# A minibinder against the hydrogenase subunit HndA

We start with a helical minibinder of 80 residues. It lays its first two helices, and the loop between them, against HndA, an NADP-reducing hydrogenase subunit from Eubacteriales.

Here is the starting design: SEERREQIKRAYEIMESIFRRFGIELFSEEAMDIASGLNKYLRGEKISEEQRKILEEILEKYEGLSDEEKEFFRRLIENQ

And here is the target: MSKTSELEKVQAIIEKHGKSKDKLIQIMLDLQSCNEFNYLPEEWVRYAAQELDYSFSKVYETISFYAMFNLKPKGKYVIEICKSAPCHVSGANSLVDMLEKALGVKIGETTEDNVFSLNTTSCFGACDIAPAIKIGEKVYGNLNEEKLKELLDSYREVQ

Modelled complex:
């Protein structure tokens, strides 16, 4: 039932672009954007390749080359931790431990519910309010375990 | 952000238009060279001198590029 509904959505997007082979990249972008977890399931790619009369192997190889396509689920929210030396002076190492514990995943991983992905990034200028994380364009500082839990719960509720 | 997503989508629309208008096959080496430059541009990464030369050769190869298509290539080439 949900699988059939998903393929109907995929088909609608392909038809929106006129089932045009010349629109493969645009079709894949739209498919990824409408996917709840912002990725391209192999089943969707296989279906689209078939509908556009492309070799699945060629399509899959091509989209795996493009920087903006995700072939595995991405968290709805990407949590970023600064790893630069200045940001770590105030205890950023304990922040990594807190996040991995709270999320149940390691750096570079996505939570099983696909709500959060955890990554490191270059300095975003919040050393004075460390421990700090960035989610999207928002920076949250002076974190402890309690504040972190409340913050993460608030993002889960928006789900 | 929404602006970023729209910027990315527009960039890929222009790239596909170039492929269609000039008969560049999606799976060809030339298409992959253009896509590689775009990947780096969108990631905020710099292209190599070798990539710049390749992109310049592609730009010189095709006549009748629109102003928008020329700007697309210029952005990739100047990403050094």

Every structure and binding effect here is computed, not measured.

From the binder's helix 1, Tyr12 rests against target Ile25, Leu29, Tyr66 and Met68, while Glu16 meets the target's backbone. The binder's loop presents Leu26 and Phe27, and its helix 2 runs along target Phe65 to Met68. Each new design mutates the best binder so far, which I call the incumbent.

## The target's backbone and the binder's loop

We begin with Glu16→His/Asn39→Val. Binder Glu16 hydrogen-bonds to the backbone of target Leu24, Ile25 and Gln26, and binder Asn39 to that of target Phe65 and Ala67. Against the target, this form is predicted to perform far worse than the start. It cannot be placed reliably. Lost backbone bonds are a plausible cause, though we cannot separate the two mutations.

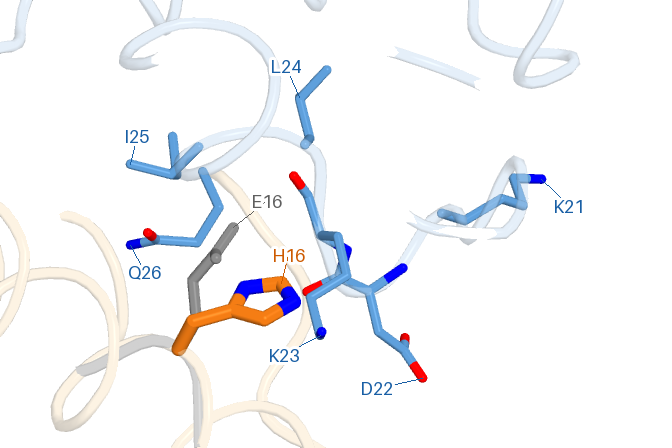
Glu16→His is laid onto the earlier pose beside target Lys21 to Gln26, with the old side chain gray, the new one orange and the target blue. Only one of the repeated predictions is pictured each time, with dashes for its possible hydrogen bonds; a bond that most other predictions lack is treated as absent in the text.

Next comes Leu26→Pro/Glu63→Lys. The leucine touches target Leu24 and Ile25, while the glutamate has no lasting contact. Under these mutations, predicted affinity moves sharply downward. No dependable binding arrangement emerges; proline may both shorten the loop's reach and constrain its shape.

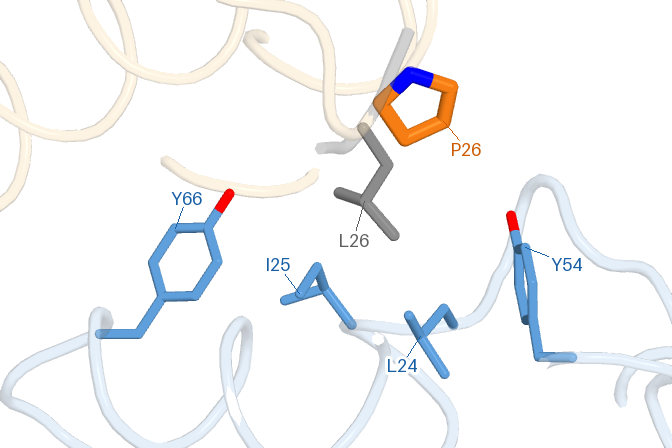
Leu26→Pro appears with target Leu24, Ile25, Tyr54 and Tyr66.

Asn39→Phe/Leu59→Lys replaces the asparagine bonded to target Phe65 and Ala67, along with a helix 3 leucine outside the interface. The prediction is that this may render the binder far less potent at binding. Its position becomes uncertain. A phenyl ring cannot make the amide's hydrogen bonds, and the lysine might also unsettle the binder's fold.

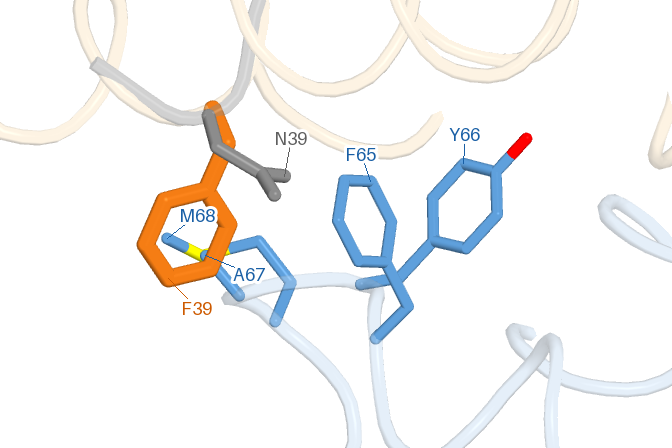
Asn39→Phe is laid onto the earlier pose beside target Phe65 to Met68.

Now take Phe27→Asn/Arg43→Lys. The phenylalanine lies against target Tyr54, Lys58 and Thr62, and the arginine against target Ala67. Benchmarked against the incumbent, this variant ranks far lower for predicted binding. With no trustworthy placement to inspect, I can only suspect the lost ring more than the conservative lysine swap.

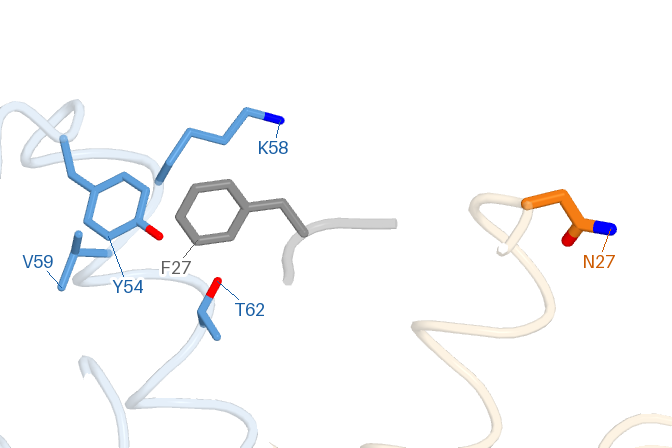
Phe27→Asn appears with target Tyr54, Lys58, Val59 and Thr62.

## Around target Phe65 and Leu24

Still on the starting design, we try Gln7→Glu/Met32→Arg. The glutamine has no regular partner, and the methionine leans on target Phe65. This form is predicted to perform better, and it becomes the incumbent. Binder Arg32 keeps that contact, and binder Glu7 makes none, so the contacts do not explain the gain. Attraction between the arginine and nearby target Glu61 is one possibility.

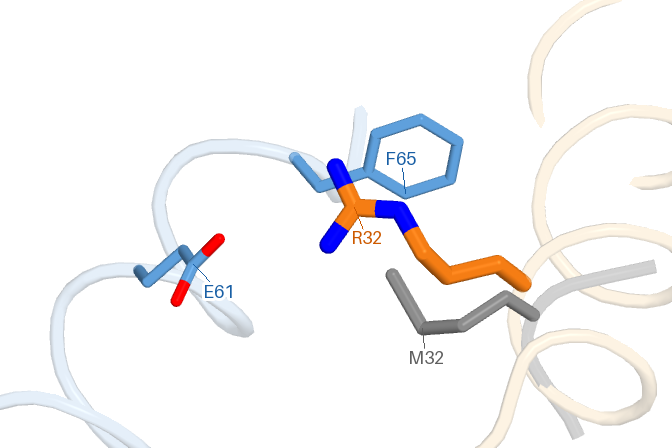
Met32→Arg appears with target Glu61 and Phe65.

Leu26→Pro/Leu42→Pro changes leucines touching target Leu24 and Met68, respectively. Computed affinity moves downward. Binder Pro26 only grazes target Tyr54 and Tyr66, and binder Pro42 loses hold of the target. Binder Phe27 picks up target Leu24, but binder Tyr12 leaves target Leu29. Thinner hydrophobic contact and a proline within helix 2 could both contribute.

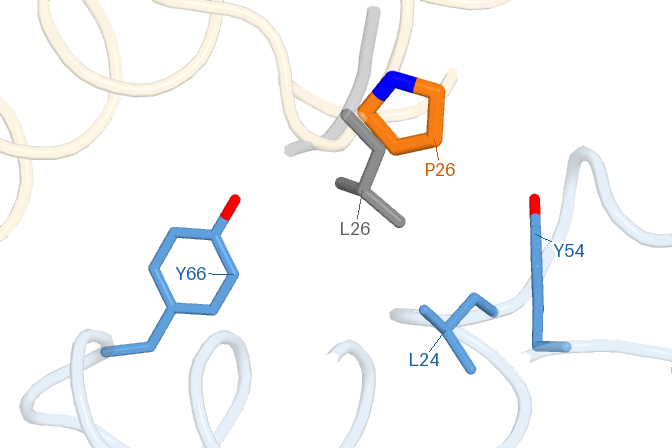
Leu26→Pro is drawn beside target Leu24, Tyr54 and Tyr66.

Glu16→Ile/Phe27→Asn alters the backbone-bonding glutamate and the ring lying on target Tyr54, Lys58, Val59 and Thr62. The pair is expected to leave the binder far less potent at binding. It finds no convincing seat, perhaps because isoleucine offers no side-chain hydrogen bonds and asparagine little hydrophobic surface.

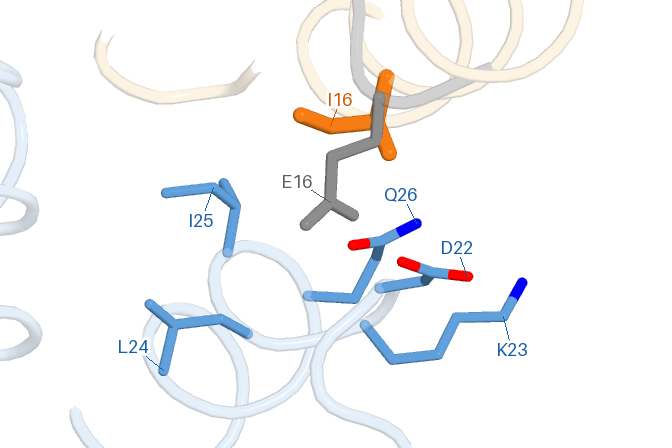
Glu16→Ile appears with target Asp22 to Gln26.

In Glu16→Tyr/Arg20→Asn, the same glutamate changes alongside an arginine touching target Asp22. Against the incumbent, the variant ranks far lower for modelled binding. Its placement is unresolved. A carboxylate can accept hydrogen bonds from several backbone NH groups where a target helix begins, a job tyrosine probably cannot do.

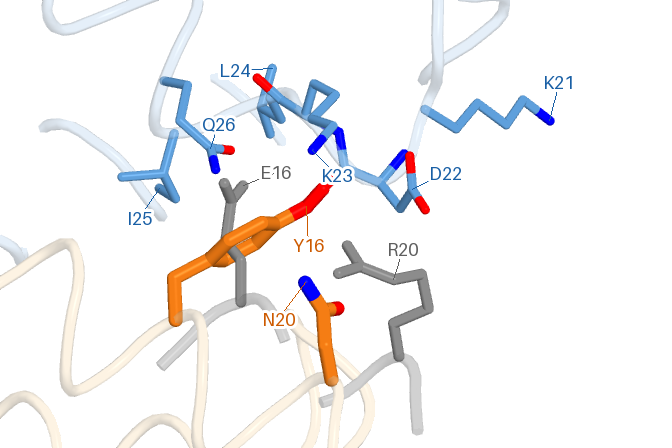
Glu16→Tyr/Arg20→Asn appears with target Lys21 to Gln26.

Consider Leu26→Asn/Arg32→Met, where the leucine touches target Leu24 and the arginine target Phe65. This form is predicted to perform far worse. There is no reliable complex to read, but a small polar residue in the loop may compound the return to methionine.

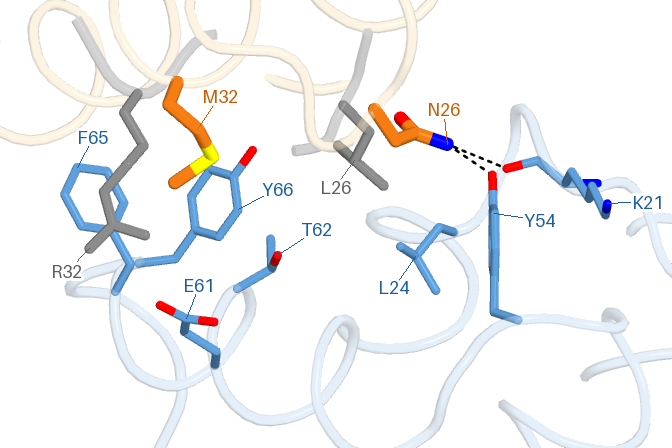
Leu26→Asn/Arg32→Met appears with target Leu24, Tyr54, Glu61, Phe65 and Tyr66.

Arg20→Val/Glu25→Asp changes the arginine beside target Asp22 and a loop glutamate with no persistent contact. Predicted affinity moves upward, and we carry both forward. Binder Val20 still touches target Asp22, binder Asp25 stays unengaged, and binder Tyr12 gains a hydrogen bond to the backbone of target Met68. Either mutation might subtly adjust how helix 1 sits.

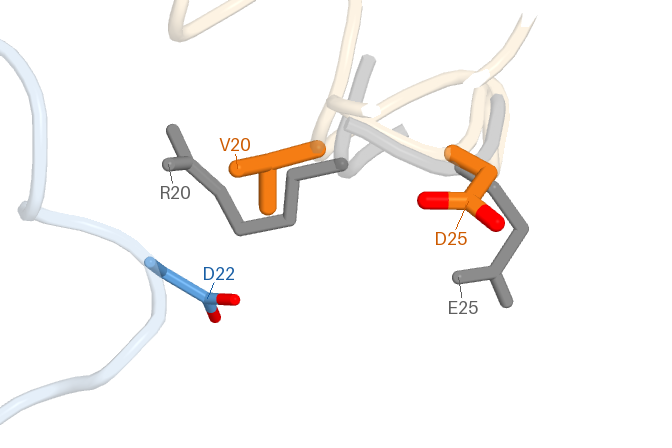
Arg20→Val/Glu25→Asp appears with target Asp22.

Next is Leu26→Pro/Arg32→Ile. In this incumbent, the leucine touches target Leu24 and Ile25, and the arginine forms a salt bridge with target Glu61. By prediction, the pair may make the binder far less potent at binding. The proline's backbone hydrogen-bonds to target Tyr66, and the isoleucine meets target Phe65. That apparently cannot repay the lost contacts, which extend to binder Tyr12 with target Ile25 and the Met68 backbone, and binder Ala35 with target Phe65.

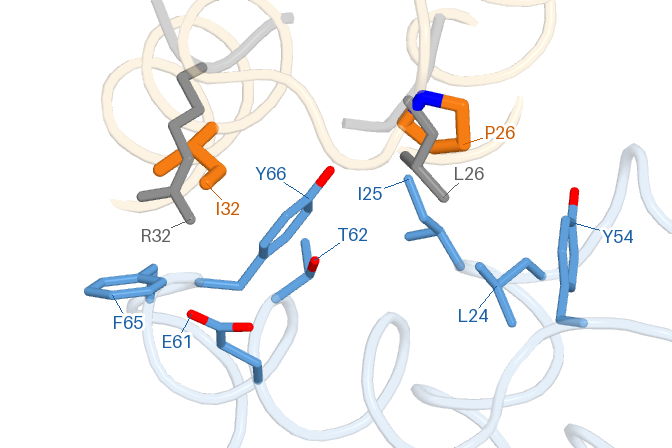
Leu26→Pro/Arg32→Ile appears with target Leu24, Ile25, Glu61, Phe65 and Tyr66.

Glu2→Tyr/Leu26→Ser pairs a glutamate outside the interface with that same leucine on target Leu24 and Ile25. The variant ranks far below the incumbent for computed binding. The tyrosine finds no partner, the serine merely brushes target Thr62 and Tyr66, and binder Tyr12 loses target Leu29. Serine is probably too small to cover the hydrophobic patch.

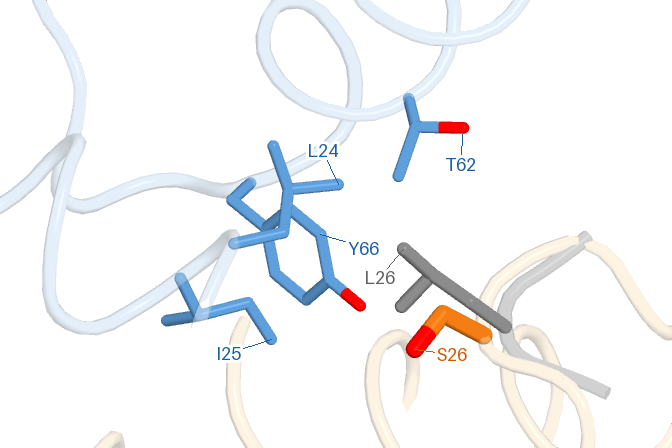
Leu26→Ser appears with target Leu24, Ile25, Thr62 and Tyr66.

## The binder's amino terminus and loop

With Ser1→Val/Arg4→Tyr, we change a serine touching target Glu137 and an arginine with no consistent contact. This form is predicted to perform worse. Yet the valine touches target Val139 and bonds through its backbone to target Lys134, while the tyrosine hydrogen-bonds to target Thr121 and lies along Ser122 to Phe124. Binder Arg5 gains a salt bridge to target Glu80 but also approaches target Lys134. That repulsion may offset the additions; new contacts alone guarantee little.

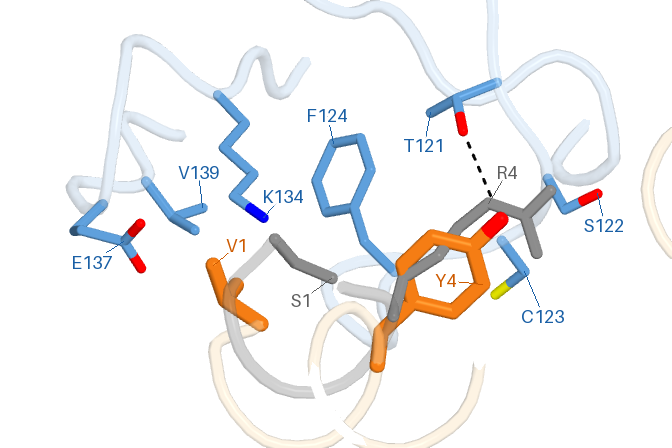
Ser1→Val/Arg4→Tyr appears with the old binder laid onto the new pose, near target Thr121 to Phe124, Lys134, Glu137 and Val139.

Leu26→Tyr/Lys40→Phe changes the leucine on target Leu24 and Ile25, plus a helix 2 lysine without a regular partner. Modelled affinity moves upward, giving us a new incumbent. The tyrosine keeps both contacts, adds target Tyr54 and hydrogen-bonds to the backbone of target Asp22. Binder Phe19 now reaches target Ile25, and binder Phe27 target Leu24. Fuller coverage of this patch is the likely reason, though binder Phe40, still off the interface, could help indirectly.

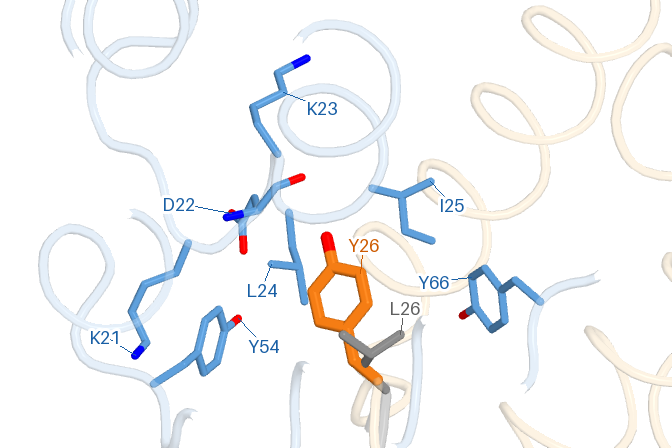
Leu26→Tyr appears with target Lys21 to Ile25, Tyr54 and Tyr66.

## Across the binder's helical face and loop

Arg32→Met/Asn39→Val replaces the arginine, now against target Phe65, and the asparagine bonded to the backbone of target Phe65 and Ala67. The pair is expected to render the binder far less potent at binding. The methionine touches target Thr62 and Phe65, and the valine only target Ala67, without hydrogen bonds. Binder Tyr12 and Arg43 also shed contacts, suggesting that the amide helps align the wider interface.

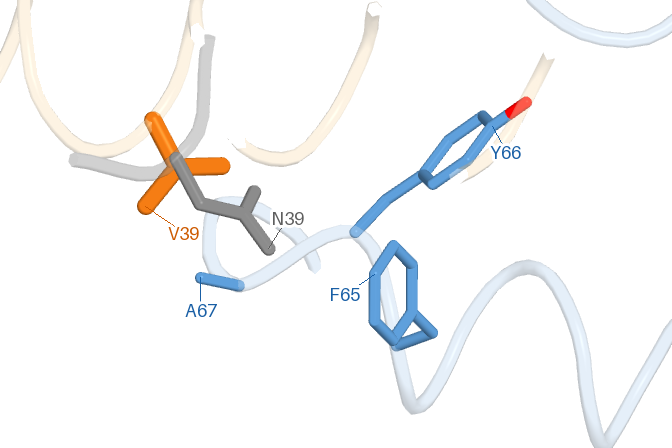
Asn39→Val appears with target Phe65, Tyr66 and Ala67.

Now Glu16→Tyr/Phe19→Tyr. The glutamate holds its backbone bonds plus one to the side chain of target Gln26, and the phenylalanine touches target Ile25. This variant ranks far lower for predicted binding, with no credible placement. Every design replacing binder Glu16 fares this way, which points to the carboxylate, although it never changes alone.

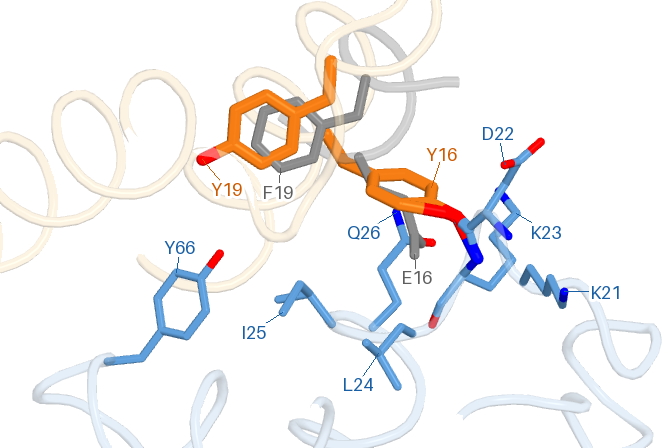
Glu16→Tyr/Phe19→Tyr appears with target Lys21 to Gln26 and Tyr66.

Lys9→Arg/Arg32→Lys changes a lysine salt-bridged to target Asp30 and the arginine on target Phe65. This form is predicted to perform on a par with the incumbent, which stays. Binder Arg9 keeps the bridge and adds target Leu29, while binder Lys32 pairs with target Glu61. Either long, positive side chain seems to serve at these positions.

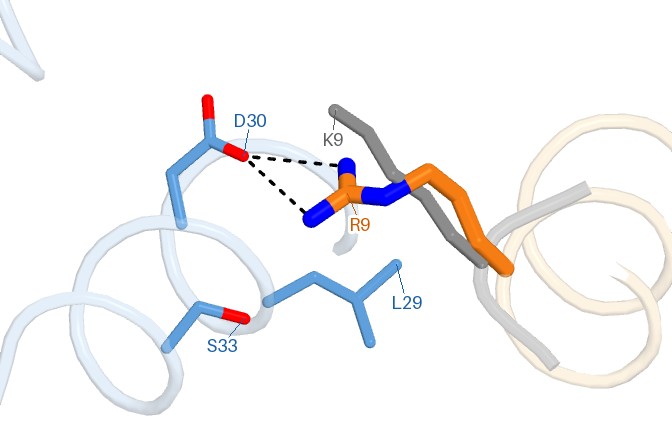
Lys9→Arg appears with target Leu29, Asp30 and Ser33.

In Ile8→Val/Tyr12→Met, both old residues touch target Met68; the tyrosine also bonds to its backbone and meets target Ile25, Leu29 and Tyr66. Predicted affinity hardly moves, so we keep the incumbent. The valine retains its contact, and the methionine trades target Met68 for Phe69 while keeping the others. Hydrophobic filling may matter more here than the hydrogen bond.

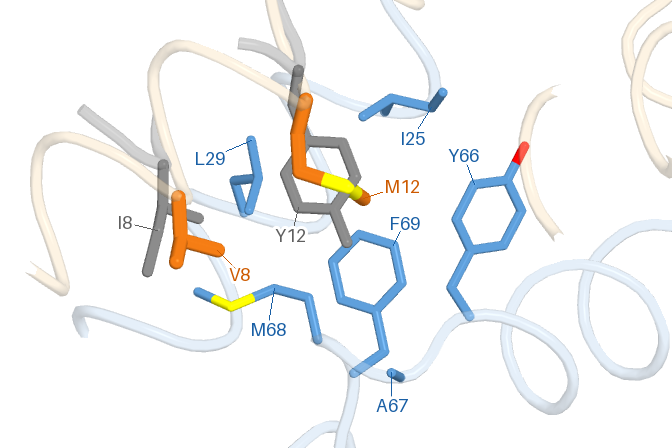
Ile8→Val/Tyr12→Met appears with target Ile25, Leu29 and Tyr66 to Phe69.

Tyr26→His/Glu45→Asn changes the ring spanning target Asp22, Leu24, Ile25 and Tyr54, and a glutamate off the interface. The prediction leaves the binder about equally potent at binding, and neither mutation is kept. Histidine loses the backbone bond and target Tyr54 but touches the other three, while binder Tyr12 gains target Phe69. A ring covering this patch may be enough.

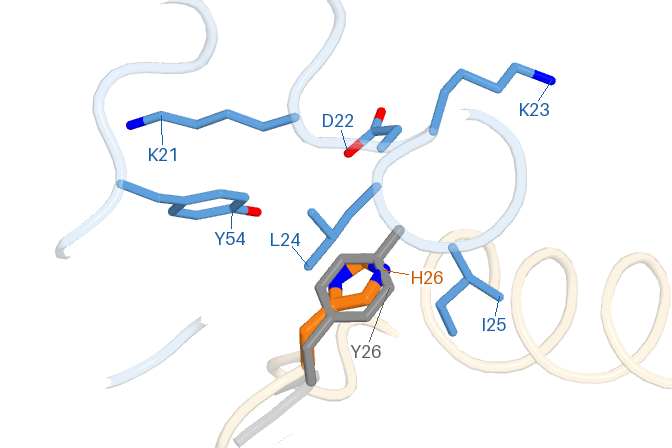
Tyr26→His appears with target Lys21 to Ile25 and Tyr54.

## The whole interface

The best design carries Gln7→Glu/Arg20→Val/Glu25→Asp/Leu26→Tyr/Met32→Arg/Lys40→Phe and is predicted to bind far better than the start.

Its sequence is: SEERREEIKRAYEIMESIFVRFGIDYFSEEARDIASGLNFYLRGEKISEEQRKILEEILEKYEGLSDEEKEFFRRLIENQ

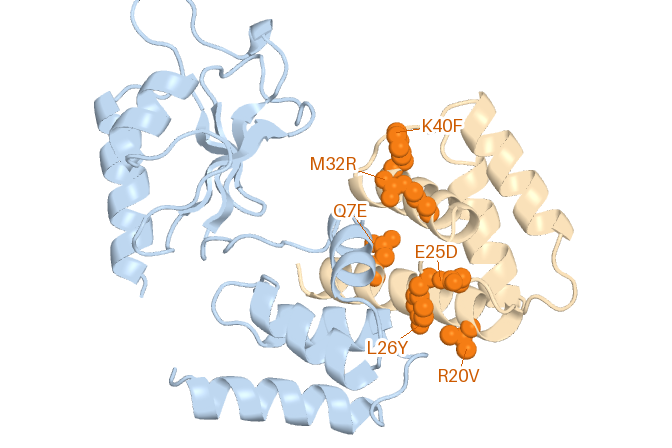
The final complex shows the target in pale blue and the binder in pale orange, with side chains that differ from the start as orange spheres.

So what does HndA want? Mutations always come in pairs here, so each assignment is an inference. The predictions favor two polar anchors on the target's backbone: a carboxylate at binder position 16 for target Leu24 to Gln26, and an amide at binder position 39 for target Phe65 and Ala67.

Around those anchors, they favor broad side-chain coverage. That means tyrosine or histidine at binder position 26 over target Leu24 and Ile25, phenylalanine at binder 27 against target Tyr54 to Thr62, and tyrosine or methionine at binder 12 between target Ile25 and Tyr66. Lysine or arginine suits binder 9, facing target Asp30, and binder 32, near target Glu61 and Phe65.

The predictions disfavor hydrophobic or aromatic replacements for either anchor, proline or small polar residues at binder 26, and loss of the ring at binder 27. They also give no reward for the extra contacts tried at the binder's amino terminus.